Side-chain edits in an antibody Fv against a stress-response A/B barrel domain-containing protein

The starting design is an antibody Fv modelled against a helical surface of a stress-response A/B barrel domain-containing protein from leotiomyceta.

Target sequence: MFKVSDAEDRRKILDQYKTLKQNAVKDGKPYIVTCEVGETGQDPRSKGWNIVAKTTFASKADMDYYDNECEAHKGLKVFAKPLVEDVTTVWFESIFSE

Starting design: VH: QVQLQESGPGLVKPSETLSLTCTVSGFSLSKVLIHWVRQAPGKGLEWLGVIDVDGDTVYNTPFTSRLTISVDTSKNQFSLKLSSVTAADTAVYYCARDKERYLDHWGQGTLVTVSS VL: EIVLTQSPDFQSVTPKEKVTITCRASQSVFSYLHWYQQKPDQSPKLLIKHASTLASGIPSRFSGSGSGTDFTLTINSLEAEDAATYYCQQSLISPWTFGQGTKLEIK

Structure prediction before any mutation:
Amino acid sequence: MFKVSDAEDRRKILDQYKTLKQNAVKDGKPYIVTCEVGETGQDPRSKGWNIVAKTTFASKADMDYYDNECEAHKGLKVFAKPLVEDVTTVWFESIFSE
Amino acid sequence: QVQLQESGPGLVKPSETLSLTCTVSGFSLSKVLIHWVRQAPGKGLEWLGVIDVDGDTVYNTPFTSRLTISVDTSKNQFSLKLSSVTAADTAVYYCARDKERYLDHWGQGTLVTVSS
Amino acid sequence: EIVLTQSPDFQSVTPKEKVTITCRASQSVFSYLHWYQQKPDQSPKLLIKHASTLASGIPSRFSGSGSGTDFTLTINSLEAEDAATYYCQQSLISPWTFGQGTKLEIK
């Protein structure tokens, strides 16, 4: 999740995500299962977090690759960092078997 | 005035390390990225990599094993080192500023020749 | 990696004529496509940012258009000082990439 107060800066970050799933590769093959990104709705419960990105992987190993080695994700992080006021990251396994 | 200026030795021997400095002035480093681009004689532009003020980098894939880009914010200096050079690394090397996702200011460039 | 292909590679042009240079991206770059002018022995100079926005200090005879994969740089009335090599460049995805260049000469 991101805090980005400038509306044009939010658009730049969203544009970075638009091709991430197709351009992020592991051993030359796409590996991200789902990528969902958007601006949060107007709601005081959001507490200033105004961009949410959720990426889903087939394994923890693929998530660790995304976090530490993936060049597409590394590029996104470098270009987004000057625009972001705050970031928080969590990971989880769904309680559902799908 | 936004200024970028590359400097370094014009001649480097094969297998040695090419080392360049980009000195910048006239803008704050906190919201910009510095890119390195090279151009072999008579050829097109080749993007090498980028660095932010914290020292975080992204390199073009062919260069990941040989290229190091660094920053010294106290001196307003960015450095490029390319190891194990060959004649194919002969080029004009540019540093350039990225503030809004395009290269709005370029240094003058410095020619580096790799020759015995 | 996004490959940018310019057309033509070279063009010899009469002053006052309209010149069109194209850039085709191997995948969509939306509007993250920029144009640079490079004269002999000089650094590249930004002409057009974000597909169609004229950079500061650039004459209005230059214009850019396109989005996605197909982009065009237009010089409406060529002047002698416009003899240069022109590059398109994408900034959507690392690595940033340039077109191979289009050299314009004056007849």

Numbering is sequential along each chain. Binder residues are marked VH or VL, and all others belong to the target. Every structure and outcome here is computed rather than measured.

VH L33, VH H35, VH V58 and VL W96 together cover a nonpolar patch formed by target V78, F79 and P82. Beside it, VH D52, VH D54 and VH D56 form salt bridges with K81, and VH R101 lies against K12 and F79. The light chain also meets the stretch from D15 to N23. Each step is made from, and compared with, the best design so far, called the reference.

Step 1 makes the edit VH K31G, and predicted binding is weaker. The lysine hydrogen-bonds to the backbone of target P82, and glycine has no side chain to do so. The variant cannot be placed reliably on the target, so this explanation is tentative.

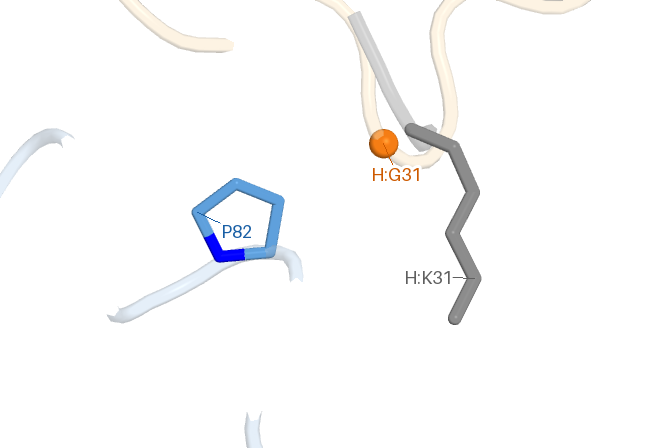
The edit VH K31G near target P82, with the old side chain in gray, the new residue in orange and the target in blue. Each close-up shows one of several predicted models, with close polar atoms joined by dashes; the text counts only contacts that most of the models share.

Step 2 combines VH K31S with VL Y32T, and computed binding goes down. VL Y32 rests against target D15 and hydrogen-bonds to it. The shorter replacements may fail to reach P82 and D15, but their placement is uncertain and their effects cannot be separated.

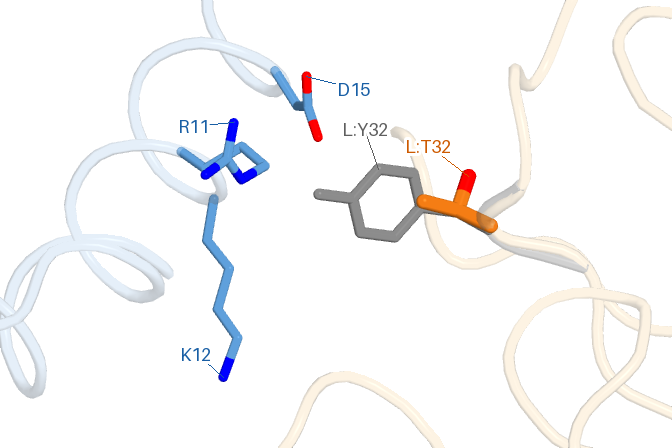
VL Y32T, overlaid on the reference pose, with target R11, K12 and D15.

With VH D52S and VL Y32F in step 3, predicted binding weakens. The pair removes a carboxylate that meets target K81 and the hydroxyl that presumably bonds to D15. No dependable pose emerges, and neither edit can be blamed alone.

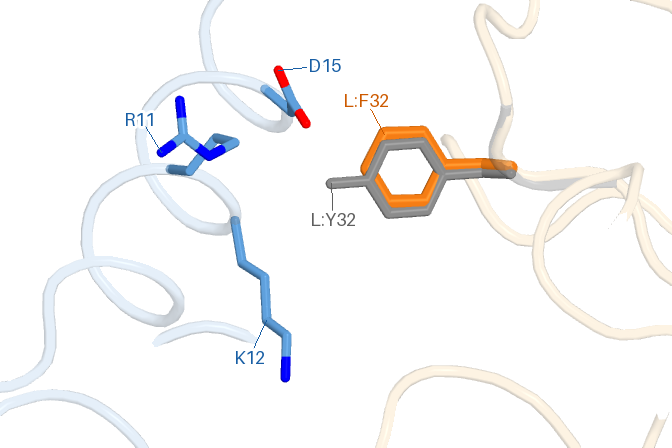
VL Y32F, overlaid on the reference pose, with target R11, K12 and D15.

Step 4, VL F30S, lowers computed binding. The phenylalanine lies against target K18 and T19. A small polar serine probably gives up that nonpolar contact, although the variant's position is unresolved.

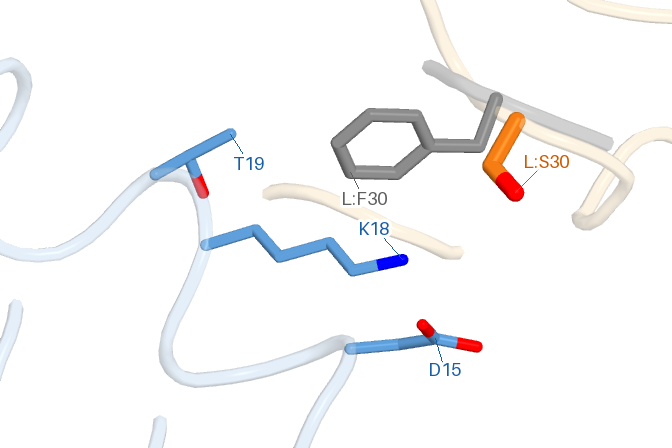
VL F30S beside target D15, K18 and T19.

Step 5 introduces VH K31W, and predicted binding is weaker. A rigid indole may be unable to reproduce the flexible lysine's hydrogen bond to target P82, but there is no trustworthy model of the complex to confirm this.

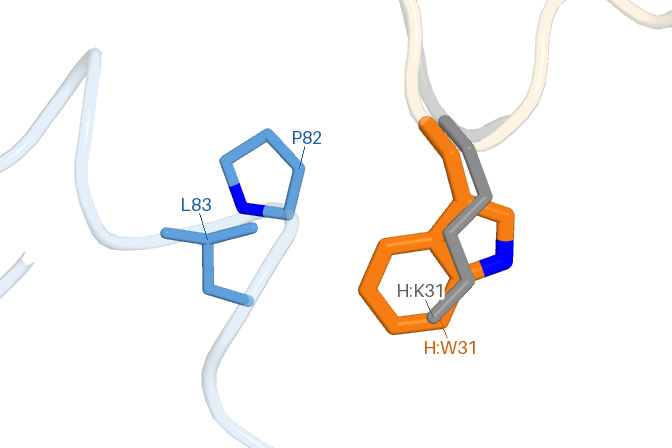
VH K31W, overlaid on the reference pose, with target P82 and L83.

For VH D54Q with VL Q27H, in step 6, computed binding falls. The original residues make a salt bridge to target K81 and a hydrogen bond to Q22, respectively. Losing either could matter, and the new contacts cannot be determined.

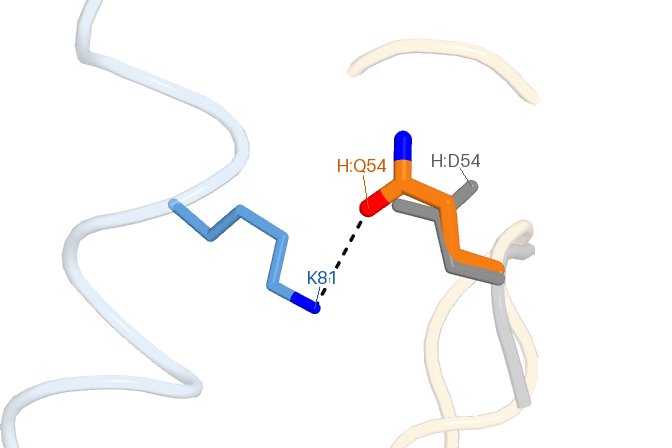
VH D54Q beside target K81.

Step 7 pairs VH L33F with VH Y59H and gives weaker predicted binding. VH L33 sits on target V78, F79 and P82, whereas VH Y59 only grazes E71. A larger ring might crowd the patch, but with paired edits and no settled pose, that is conjecture.

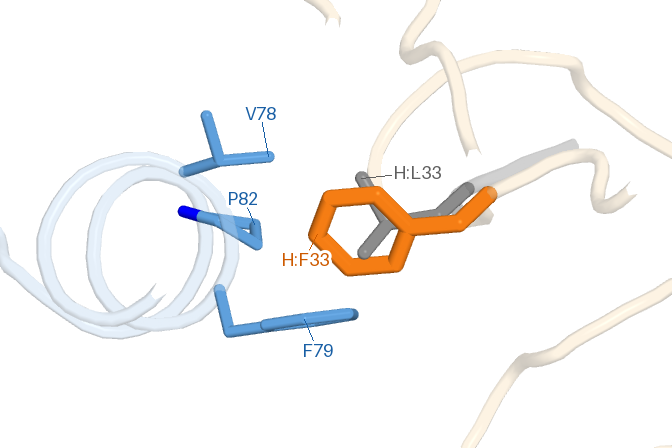
VH L33F with target V78, F79 and P82.

In step 8, VL I93L, computed binding goes down. The isoleucine contacts target N23, while the leucine variant has no reliable placement. As these side chains are isomers, shape may matter here. The starting design remains the reference.

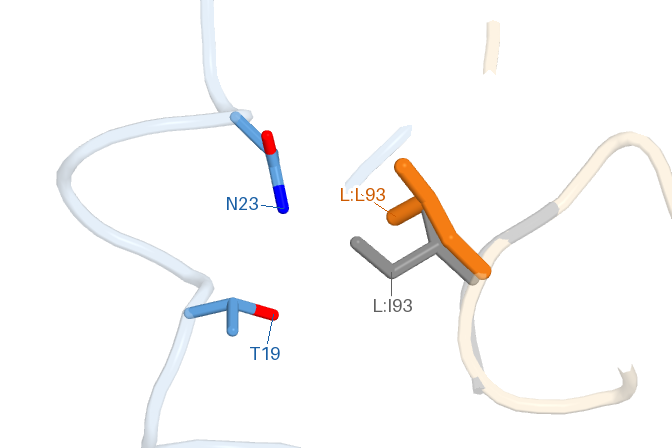
VL I93L beside target T19 and N23.

Step 9 makes VH V58L, and predicted binding is stronger. Valine contacts target K74 and V78; leucine keeps both and extends to G75 and F79. A glycine leaves room on a helix surface, which the longer side chain plausibly fills. Although VH L33 loses contact with V78 and VH H35 with F79, this variant becomes the reference.

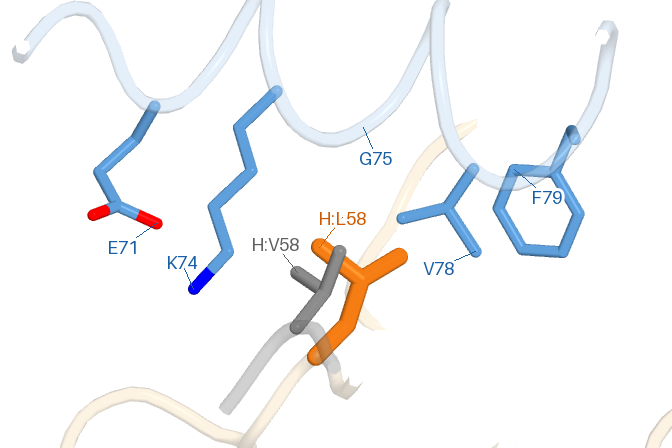
VH V58L with target E71, K74, G75, V78 and F79.

With VL Y32W in step 10, computed binding drops sharply. The tyrosine lies against target K12 and D15 and hydrogen-bonds to D15. Tryptophan is bulkier and lacks the hydroxyl, so it may spoil both fit and bonding, though the prediction leaves its position unclear.

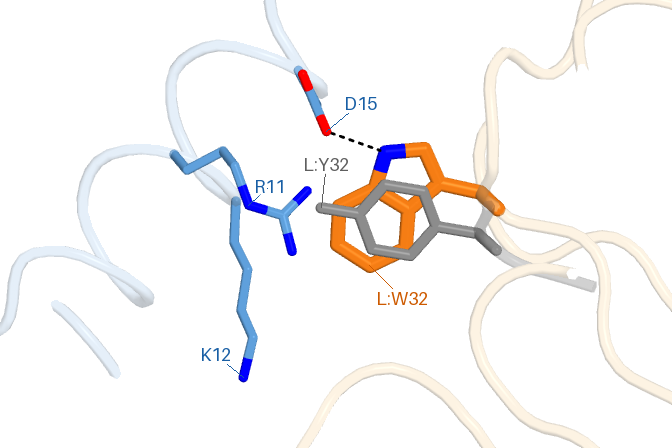
VL Y32W with target R11, K12 and D15.

Step 11, VH R101F, makes predicted binding much stronger. Phenylalanine retains the arginine's contacts with target K12, Q16 and F79 and adds L83. Meanwhile VH L33 regains V78 and P82, and VH H35 regains F79. The ring probably suits the nonpolar surface of F79 and L83, and removing a positive charge near K12 may also help. The edit joins VH V58L in the reference.

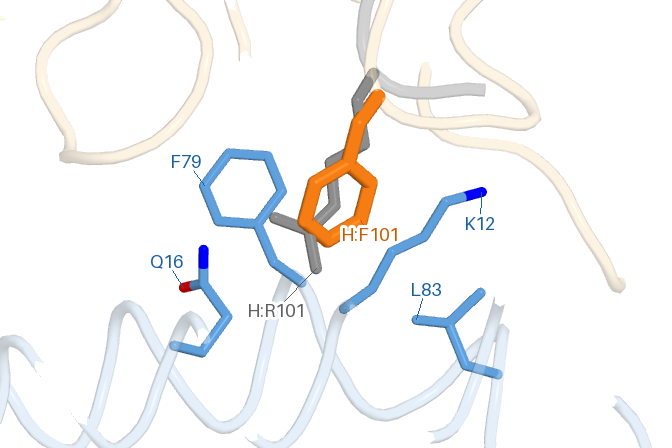
VH R101F with target K12, Q16, F79 and L83.

Step 12 introduces VH D52I, and computed binding is essentially unchanged. The salt bridge to target K81 gives way to nonpolar contact with V78, K81 and P82, and VH E100 gains a salt bridge to K12. The gains and loss appear to balance, and the reference stays as it is.

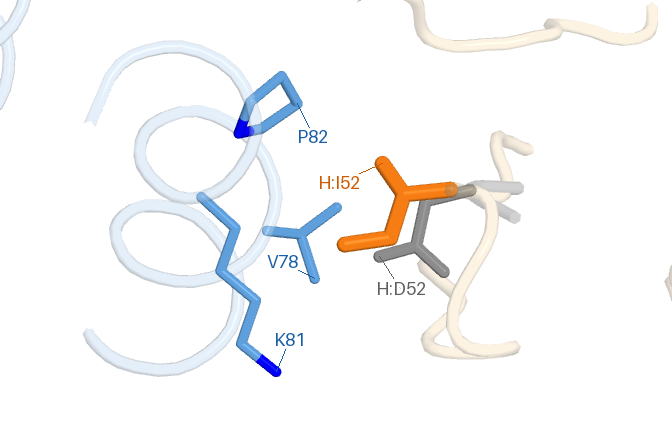
VH D52I with target V78, K81 and P82.

Step 13 combines VH K31G with the reversion VH L58V, and predicted binding weakens. Lysine and glycine alike only brush target P82 here, while valine keeps V78 but loses K74, G75 and F79. The reversion is the likelier cause, in keeping with step 9, although VH K31G was itself unfavorable in step 1.

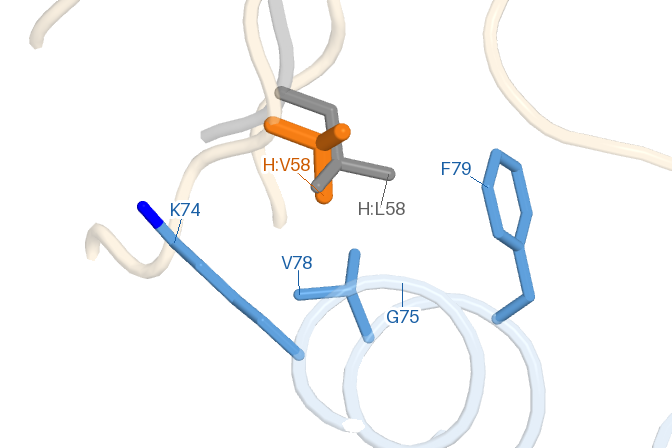
VH L58V with target K74, G75, V78 and F79.

After VH D52S in step 14, computed binding stays about level. Serine gives up the salt bridge to target K81 and makes no persistent contact. That bridge seems dispensable in this reference, perhaps because VH D54 and VH D56 remain. The edit is not kept.

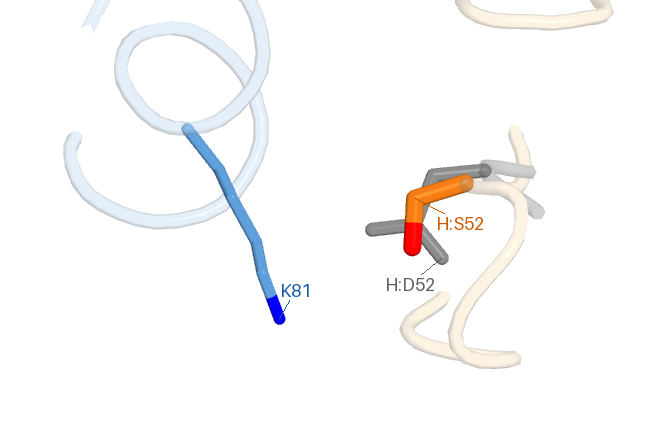
VH D52S beside target K81.

Step 15 makes VH D54N, and predicted binding is weaker. The salt bridge to target K81 dwindles to a glancing contact. Asparagine resembles aspartate in size but is neutral, which suggests that the charge matters at this position.

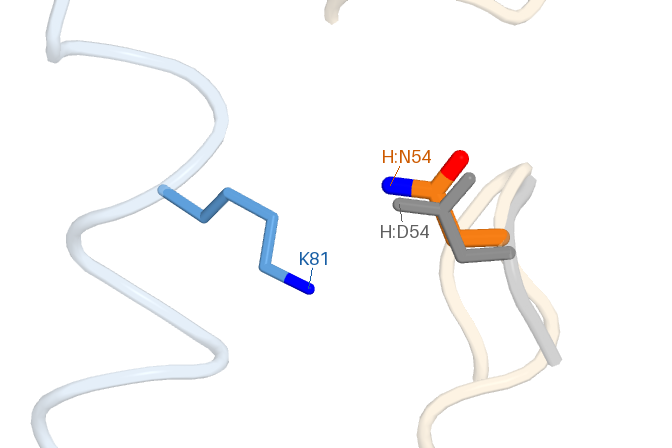
VH D54N beside target K81.

Step 16 pairs VH D52I with VL F30L, and computed binding goes up. The isoleucine again trades a salt bridge for contact with target V78, K81 and P82. VL F30 touches D15 and K18 in the reference, whereas leucine touches only D15. VH E100 gains a salt bridge to K12 but also approaches the like-charged D9. Since VH D52I alone made little difference, VL F30L appears to contribute, by itself or in combination, though the contacts do not show why. Both edits are kept.

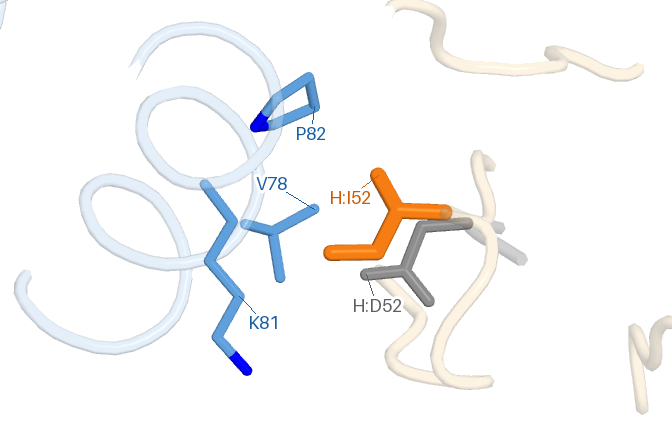
VH D52I with target V78, K81 and P82.

The best design overall carries VH D52I, VH V58L, VH R101F and VL F30L. Its predicted binding is far stronger than that of the starting design, and its interface is modelled with moderate confidence.

Final design: VH: QVQLQESGPGLVKPSETLSLTCTVSGFSLSKVLIHWVRQAPGKGLEWLGVIIVDGDTLYNTPFTSRLTISVDTSKNQFSLKLSSVTAADTAVYYCARDKEFYLDHWGQGTLVTVSS VL: EIVLTQSPDFQSVTPKEKVTITCRASQSVLSYLHWYQQKPDQSPKLLIKHASTLASGIPSRFSGSGSGTDFTLTINSLEAEDAATYYCQQSLISPWTFGQGTKLEIK

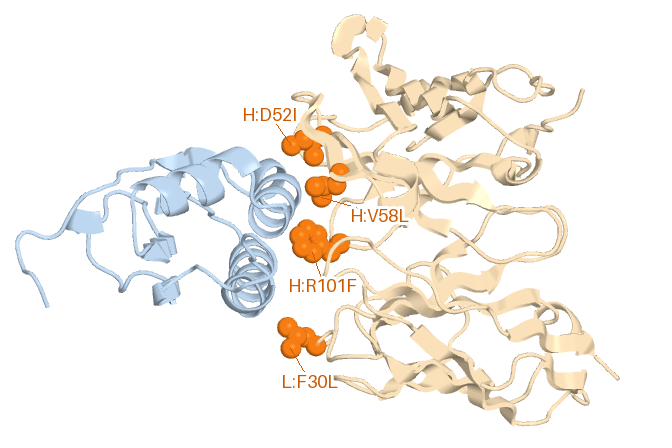
The whole final complex, with the target in pale blue, the binder in pale orange and the side chains that differ from the start as orange spheres.

Against this target, the predictions chiefly favor nonpolar coverage of the helix bearing G75, V78, F79, P82 and L83. Phenylalanine is preferred to arginine at VH 101, and leucine to valine at VH 58. VH L33, VH H35 and VL W96 complete that cover, although their individual contributions are untested. VH 52 tolerates aspartate, serine or isoleucine once VH L58 and VH F101 are present, and isoleucine there is favored together with leucine at VL 30.

Around this core, the predictions favor a negative charge at VH 54 facing target K81, tyrosine at VL 32 facing D15, isoleucine at VL 93 and lysine at VH 31. They argue against a neutral amide at VH 54, serine at VL 30, leucine at VL 93, glycine or tryptophan at VH 31 and, most strongly, tryptophan at VL 32.